# Varying a minibinder against the gamma subunit of sarcosine oxidase

The surface this binder covers has three parts: an exposed beta strand, a group of proline-rich loops, and a helix bearing acidic side chains. It belongs to the gamma subunit of heterotetrameric sarcosine oxidase from Rhodobacterales.

Target sequence: MAELIAKSPAHGLVPVETAGARLTEAPLAPIWSIAPLRGKTEAVSDALEQGHGLPFPAPGTLHAFQGVRIAWSGLDQAFLMGASPAPELSRDAALSDQSDGWAHMILEGSAARAVLARLVPIDLAPAACPPGSARRTLLGHMHTLILHPGGDRFELLVFRSMAETAVHEVARAMTAVAARAAIGD

Starting minibinder, 94 residues: GRKVRWRFTVYNVNTGDVLVYDFRVPESVRDLAPDPDATYTVEEAREFARRILNDDLVDDEDDKKEHKRNRRRAKRFLDDAPPGSRFVLILQNI

Predicted structure:
């Protein structure tokens, strides 16, 4: 029984909570890479809309509707999250099941940006990273896809093997930010 | 005037749903921009979307098709929102 139930990548490591920030793990859900074949992006976007109600994302964008998401994940590539791709997509796109390859964490709260500013080399201020943003960047030395749906919520995808390191790095930054805020009391 | 690239974001504060529309229209669309620091009702969001995604702002056939598609998506997104939803709307030159 126990050996038949796989643990999530951050099992036993989250939640972590400090003043103004909370780090949790997203519920397990399908993650699929969608890479349109040359010249086929419009056809893929039409099929995505028919099957999932979402377009193929422009660079740097995240779209979310009723539990399904699609995020730009790099040059000519997107991650469909929350559903397996409609079969018709395979005609014009390369599809890869990425569900077991990623750790998916959620950092939220009024201090979330301050925490990430210690780890991420890009500007996450609202003007540079508005709602519906996806950013391929670094979390410390780890490759990450950062998703910002809106508000004070940031979602961090790192390779599954890096889950423990990612939690420890973010938690250390959370502690540092909380300590600085306490001095300002 | 020359068409420039724009991004229109519609974010439902209550559900976390978000759609982003990229398009090319004249710089005068800036006059239709919502306040990015405000929240709006569904009726207000619908009116902003109607004006910003209006076919009359584009004259190129491919741009018109994309604009019509985006308008349909925005309408569905807003019509399906739970009662009482609040929206953040952002129009950016990119």
């Amino acid at each position: 029984m126990a050996e038949l139930i796989a643990k999530s990548p951050a099992h036993g490591l989250v939640p972590v909570e400090t003043a103004g920030a909370r780090l949790t793990e997203a519920p397990l859900a399908p993650i699929w890479s969608i890479a349109p074949l040359r010249g086929k992006t419009e056809a893929v976007s039409d099929a995505l809309e028919q099957g999932h109600g979402l377009p193929f994302p422009a660079p740097g964008t995240l779209h979310a509707f009723q539990g399904v998401r699609i995020a730009w994940s790099g040059l000519d590539q997107a991650f469909l999250m929350g559903a397996s791709p409609a079969p018709e997509l395979s005609r014009d796109a390369a599809l890869s099941d990425q569900s077991d390859g990623w750790a998916h964490m959620i950092l939220e709260g009024s201090a979330a940006r301050a925490v990430l500013a210690r780890l991420v080399p890009i500007d996450l201020a609202p003007a540079a990273c508005p709602p519906g943003s996806a950013r391929r960047t670094l979390l410390g030395h780890m490759h990450t896809l950062i998703l910002h749906p809106g508000g004070d919520r940031f979602e961090l995808l790192v390779f599954r093997s890096m889950a423990e390191t990612a939690v420890h790095e973010v938690a250390r930054a959370m502690t540092a930010v909380a300590a600085r805020a306490a001095i300002g009391d | 005037g020359r068409k420039v690239r724009w991004r229109f974001t519609v974010y439902n504060v209550n559900t976390g749903d978000v759609l982003v529309y990229d398009f090319r229209v004249p710089e005068s669309v800036r006059d239709l921009a919502p306040d990015p620091d405000a929240t709006y009702t569904v009726e207000e969001a619908r009116e902003f979307a109607r004006r910003i995604l209006n076919d009359d702002l584009v004259d190129d056939e491919d741009d018109k098709k994309e604009h019509k598609r985006n308008r349909r998506r925005a309408k569905r997104f807003l019509d399906d929102a739970p009662p009482g939803s609040r929206f953040v709307l952002i129009l950016q030159n990119i």

The binder's second strand, including D17, V18 and V20, runs along target residues T61 to Q66. Its first and third strands reach the loops around target P131, while its third helix faces target E42, D46, E49 and F65.

All structures and binding effects described here, however plausible, are computed rather than measured. Each candidate is built from and compared with the parent sequence, meaning the best design so far. Changes always refer to binder residues.

## 1. V18->F

The first candidate carries V18->F, and the prediction is much weaker binding. In the parent, V18 on the second strand forms a backbone hydrogen bond with target A64 and nestles against target H63, A64, P131 and G132.

Phenylalanine keeps the hydrogen bond but trades target P131 and G132 for L62 and P149. The first strand is affected too: binder T9 loses target P131, and binder R7 moves from target P59 and T61 to the P130 to G132 loop. The ring probably needs more room than this site offers. The parent sequence stays.

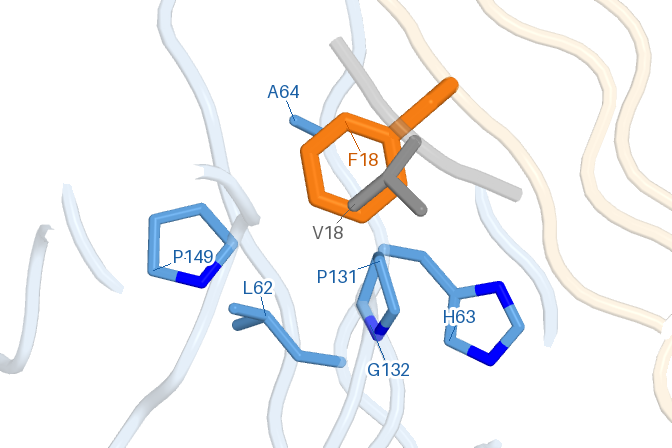
V18->F beside target H63, A64, P131 and P149, with the old side chain in gray, the new one in orange and target residues in blue. In every panel, a dashed line is a polar contact in that particular model; some don't hold up in repeat predictions, and the text doesn't count them.

## 2. R7->G, V18->I and Q92->Y

Once R7->G, V18->I and Q92->Y are introduced, the modelled interaction weakens. Glycine gives up the arginine's hydrogen bond to the backbone of target P59 and its contact with target T61. Isoleucine, branched like valine, retains most contacts at position 18 but loses target P131. On the third strand, tyrosine replaces a hydrogen bond to the backbone of target A127 with packing against target P130.

Binder Y11 also loses target P131 and P149. Any of the changes could contribute to the decline, and none is kept.

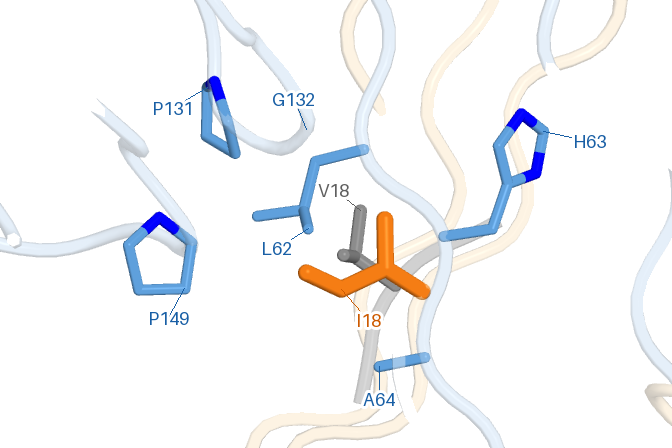
V18->I with target L62, H63, A64, P131, G132 and P149.

## 3. R73->A

What R73->A does to predicted binding is leave it about as it is. R73, on the third helix, forms a salt bridge with target E49 and lies against target P55. Alanine only grazes E49, and binder R69 also loses its salt bridge to target D46.

These ion pairs apparently add little net benefit, as is common where water competes for exposed charges. The parent sequence is retained.

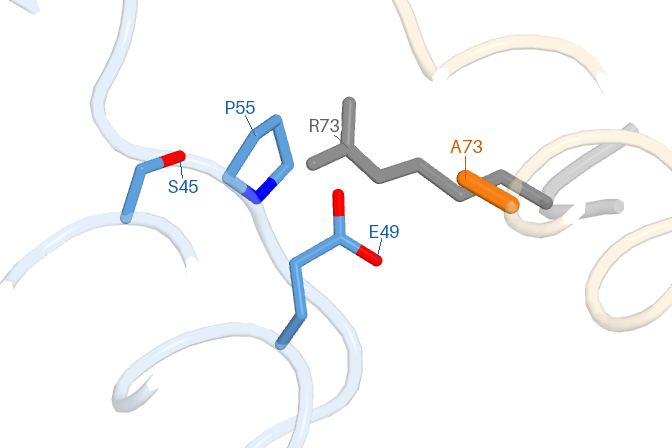
R73->A with target S45, E49 and P55.

## 4. D17->I

Consider D17->I, which is predicted to worsen binding greatly. D17, on the second strand, rests against target A64 and F65 and hydrogen-bonds to the backbone of target Q66.

The candidate has no reliable bound structure, so its contacts cannot be read. One possible explanation is that this site needs a polar group, which isoleucine's side chain lacks. The change is dropped.

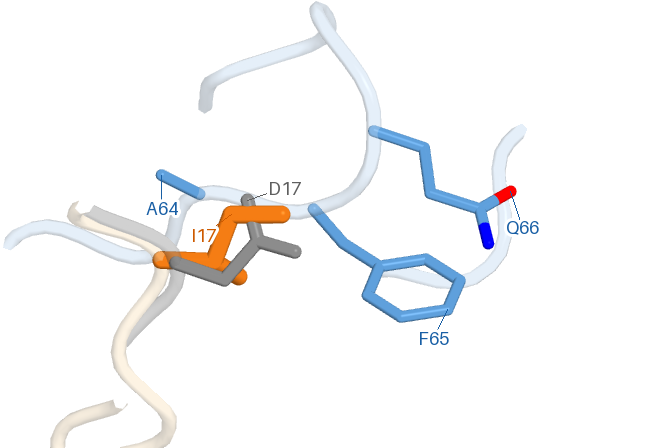
D17->I laid onto the parent's pose, beside target A64, F65 and Q66.

## 5. V18->E and R69->H

For the candidate with V18->E and R69->H, computed affinity declines sharply. Its placement on the target is uncertain, leaving only the parent's contacts to reason from.

Glutamate would bring a longer, charged side chain into valine's largely nonpolar surroundings, where shedding water is costly. Histidine, shorter than arginine and mostly neutral, would be unlikely to maintain the third helix's salt bridges to target E42 and D46. The two effects cannot be separated, and the parent sequence stands.

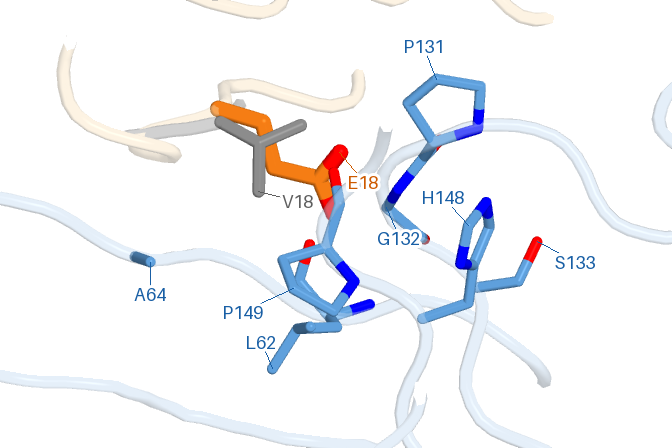
V18->E superimposed on the parent's pose, among target L62, A64, P131, G132 and P149.

## 6. V18->M, D22->W and R73->V

The verdict on V18->M, D22->W and R73->V is greatly reduced predicted binding. Methionine preserves the backbone bond to target A64 but packs only against target G132 and P149. Binder R7 and T9 shift their contacts just as they do with phenylalanine at 18. Valine at 73 touches target E49 without a salt bridge.

Farther along the second strand, D22 hardly reaches target A58, whereas tryptophan covers target A58, P59 and T61. That extra packing does not rescue the candidate, perhaps because the disturbance around position 18 outweighs it. All three changes are discarded.

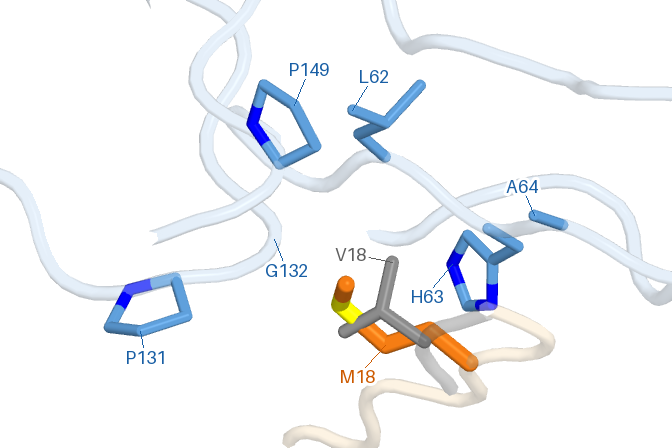
V18->M with target H63, A64, P131, G132 and P149.

## 7. V18->L

Next comes V18->L, and the prediction is a large loss of binding. Leucine holds the backbone bond to target A64 and touches target L62 and G132, but gives up valine's packing against target H63, A64 and P131. Binder R7 also ends up near the like charge of target R135.

Leucine is hydrophobic too, but it is longer and branches farther from the backbone. This single change therefore suggests that shape matters here as well as hydrophobicity. The parent keeps V18.

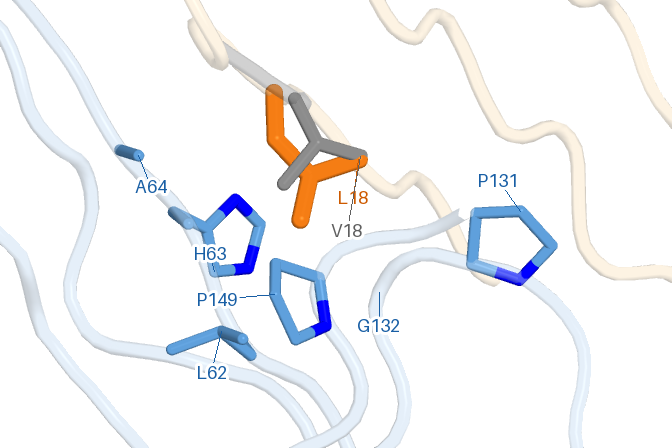
V18->L with target L62, H63, A64, P131 and G132.

## 8. R73->W

Once R73->W is introduced, the predicted interaction strengthens. Tryptophan lies against target E49 and P55 as arginine does, and a hydrogen bond to E49 replaces the salt bridge. Binder R69 loses its salt bridge to target D46.

Since alanine is about as good as arginine here, the gain probably comes from something the ring adds, such as a broad, rigid face against the proline. A position that tolerates alanine can still have room to improve. This candidate becomes the parent sequence.

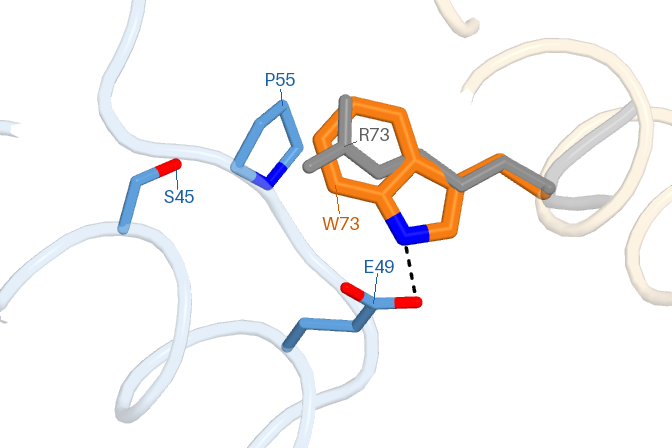
R73->W with target S45, E49 and P55.

## 9. R7->V, D17->T and R72->M

What R7->V, D17->T and R72->M do to modelled binding is weaken it severely. In the parent, R7 and D17 hydrogen-bond to the target backbone at P59 and Q66, respectively, and R72 on the third helix forms a salt bridge with target E49.

Valine and methionine cannot reproduce such polar side-chain contacts, and threonine differs from aspartate in shape and charge. No dependable pose emerges to show which matters most. The parent sequence is unchanged.

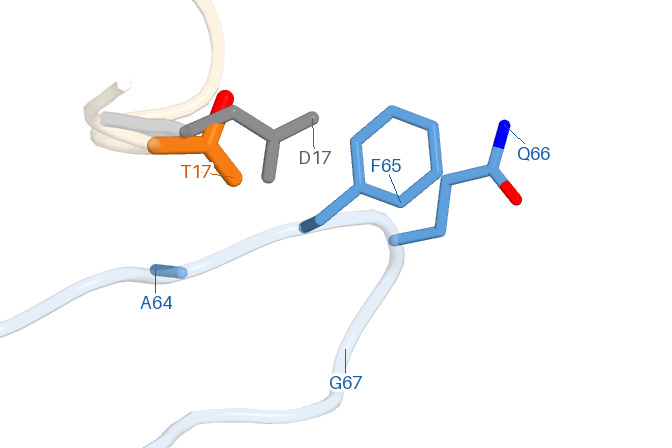
D17->T placed on the parent's pose, near target A64, F65, Q66 and G67.

## 10. D17->A, R72->Y and D80->W

Consider D17->A, R72->Y and D80->W, which together are expected to make binding far worse. Alanine removes the polar group near target Q66, and tyrosine removes a charge paired with target E49. Tryptophan adds considerable bulk where the third helix meets target F65.

The bound arrangement is unresolved. Losing D17 is a reasonable suspect given candidate 4, though crowding at 80 is also possible. None of these changes carries forward.

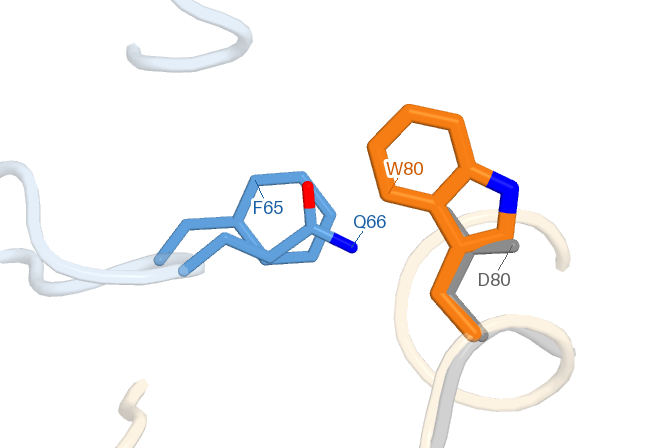
D80->W laid onto the parent's pose, beside target F65 and Q66.

## 11. I90->W

For the I90->W candidate, predicted affinity holds roughly steady. On the third strand, isoleucine touches target P131, while tryptophan instead spreads over target P126, A127 and P130. Binder W73 gains target G53 and L54 but loses its hydrogen bond to target E49.

The gains and losses may simply cancel, so reaching more of the target is no guarantee of improvement. The parent keeps I90.

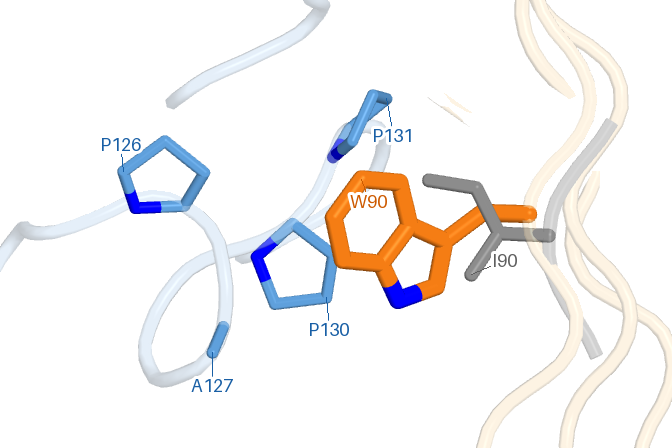
I90->W with target P126, A127, P130 and P131.

## 12. R7->K, D17->N and D80->K

The computed verdict on R7->K, D17->N and D80->K is reduced binding. Each new residue preserves its predecessor's contacts: K7 with target P59 and T61, N17 with target A64, F65 and Q66, and K80 with target F65.

The contacts do not explain the decline. Asparagine resembles aspartate in shape, which may help preserve the pose, while the binder's shift toward positive charge may carry a cost. The parent sequence remains.

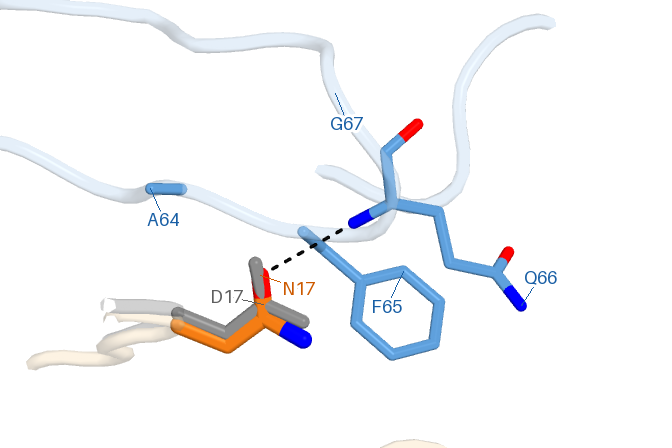
D17->N with target A64, F65, Q66 and G67.

## 13. K3->I, Y21->L and W73->Y

This candidate combines K3->I, Y21->L and W73->Y, and the prediction is enhanced binding. Tyrosine at 73 maintains aromatic packing against target E49 and P55, and hydrogen-bonds to target S45 in place of E49. Binder L19 gains contact with target P55, as does binder R69 with target E42.

Positions 3 and 21, on the first and second strands, make no lasting target contact before or after, but could act through the binder's own fold. The credit therefore belongs to the set, and all three changes enter the parent sequence.

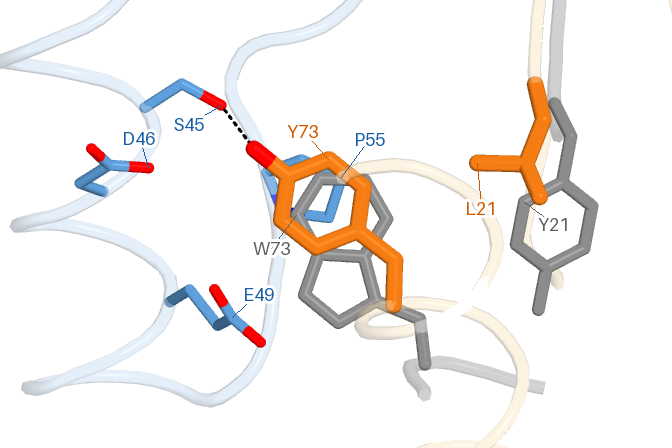
W73->Y and Y21->L with target S45, D46, E49 and P55.

## 14. F77->M and D80->A

Once F77->M and D80->A are introduced, the modelled interaction strengthens. Both positions face target F65 from the third helix. Methionine only brushes the ring that F77 rests against, while alanine keeps the contact at 80 without a charge.

Binder R76 gains a salt bridge with target E49, and binder Y73 reaches target L54. Some strand contacts lapse, including binder R7 with target T61. Slimmer side chains may let the helix settle better, and alanine generally favors helices, but neither change is tested alone. Both join the parent sequence.

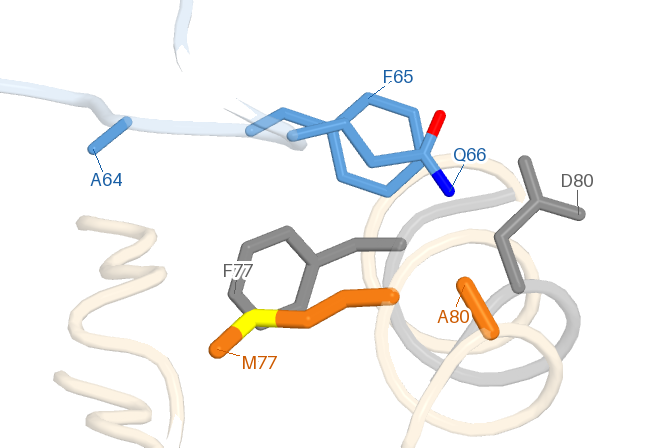
D80->A and F77->M with target A64, F65 and Q66.

## 15. D17->I and Y73->T

What D17->I and Y73->T do to predicted binding is weaken it drastically. The candidate cannot be placed on the target with confidence. Threonine would probably be too short to cover target E49, L54 and P55 as tyrosine does, and isoleucine again removes the polar group beside target Q66.

D17->I alone is very damaging in candidate 4, so this result says little about threonine itself. Neither change is kept.

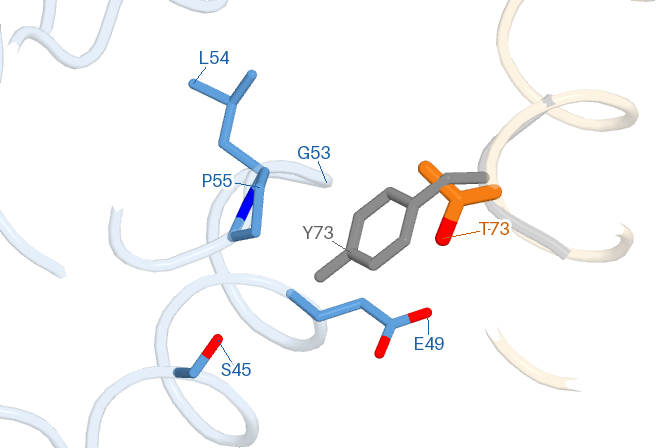
Y73->T superimposed on the parent's pose, near target S45, E49, L54 and P55.

## The resulting design and what the target wants

Candidate 14 is the best overall, with far better predicted binding than the start and a confidently modelled interface. It carries K3->I, Y21->L, R73->Y, F77->M and D80->A.

Final sequence: GRIVRWRFTVYNVNTGDVLVLDFRVPESVRDLAPDPDATYTVEEAREFARRILNDDLVDDEDDKKEHKRNRRYAKRMLDAAPPGSRFVLILQNI

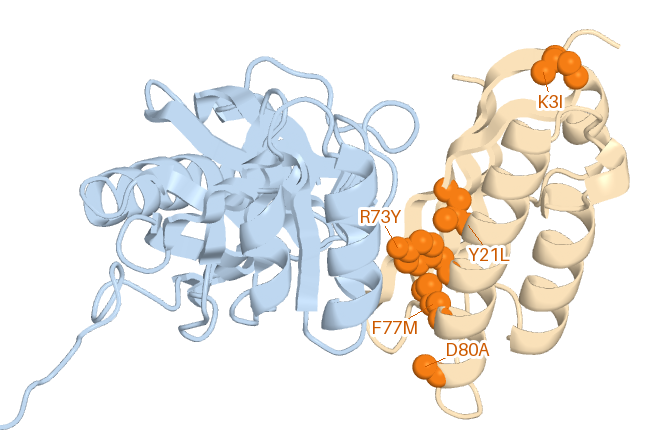
The whole final complex, with the target in pale blue, the binder in pale orange and side chains that differ from the start as orange spheres.

The predictions favor a binder anchored by its second strand, with V18 and V20 hydrogen-bonded to target A64 and H63. Position 18 appears to need compact, nonpolar valine: every candidate with a larger residue there fares worse, and those with a reliable pose all lose that residue's contact with target P131. At 17 they favor aspartate beside the backbone of target Q66, although only isoleucine is tested alone as a replacement. Binder T9, Y11 and I90 complete the packing around target P131.

The third helix offers more freedom. The favored designs place an aromatic ring at 73 against target E49 and P55, arginines at 72 and 76 paired with target E49, and methionine at 77 together with alanine at 80 near target F65. The predictions argue against adding bulk or charge at 18, replacing D17, or choosing a large side chain merely because it touches more of the target.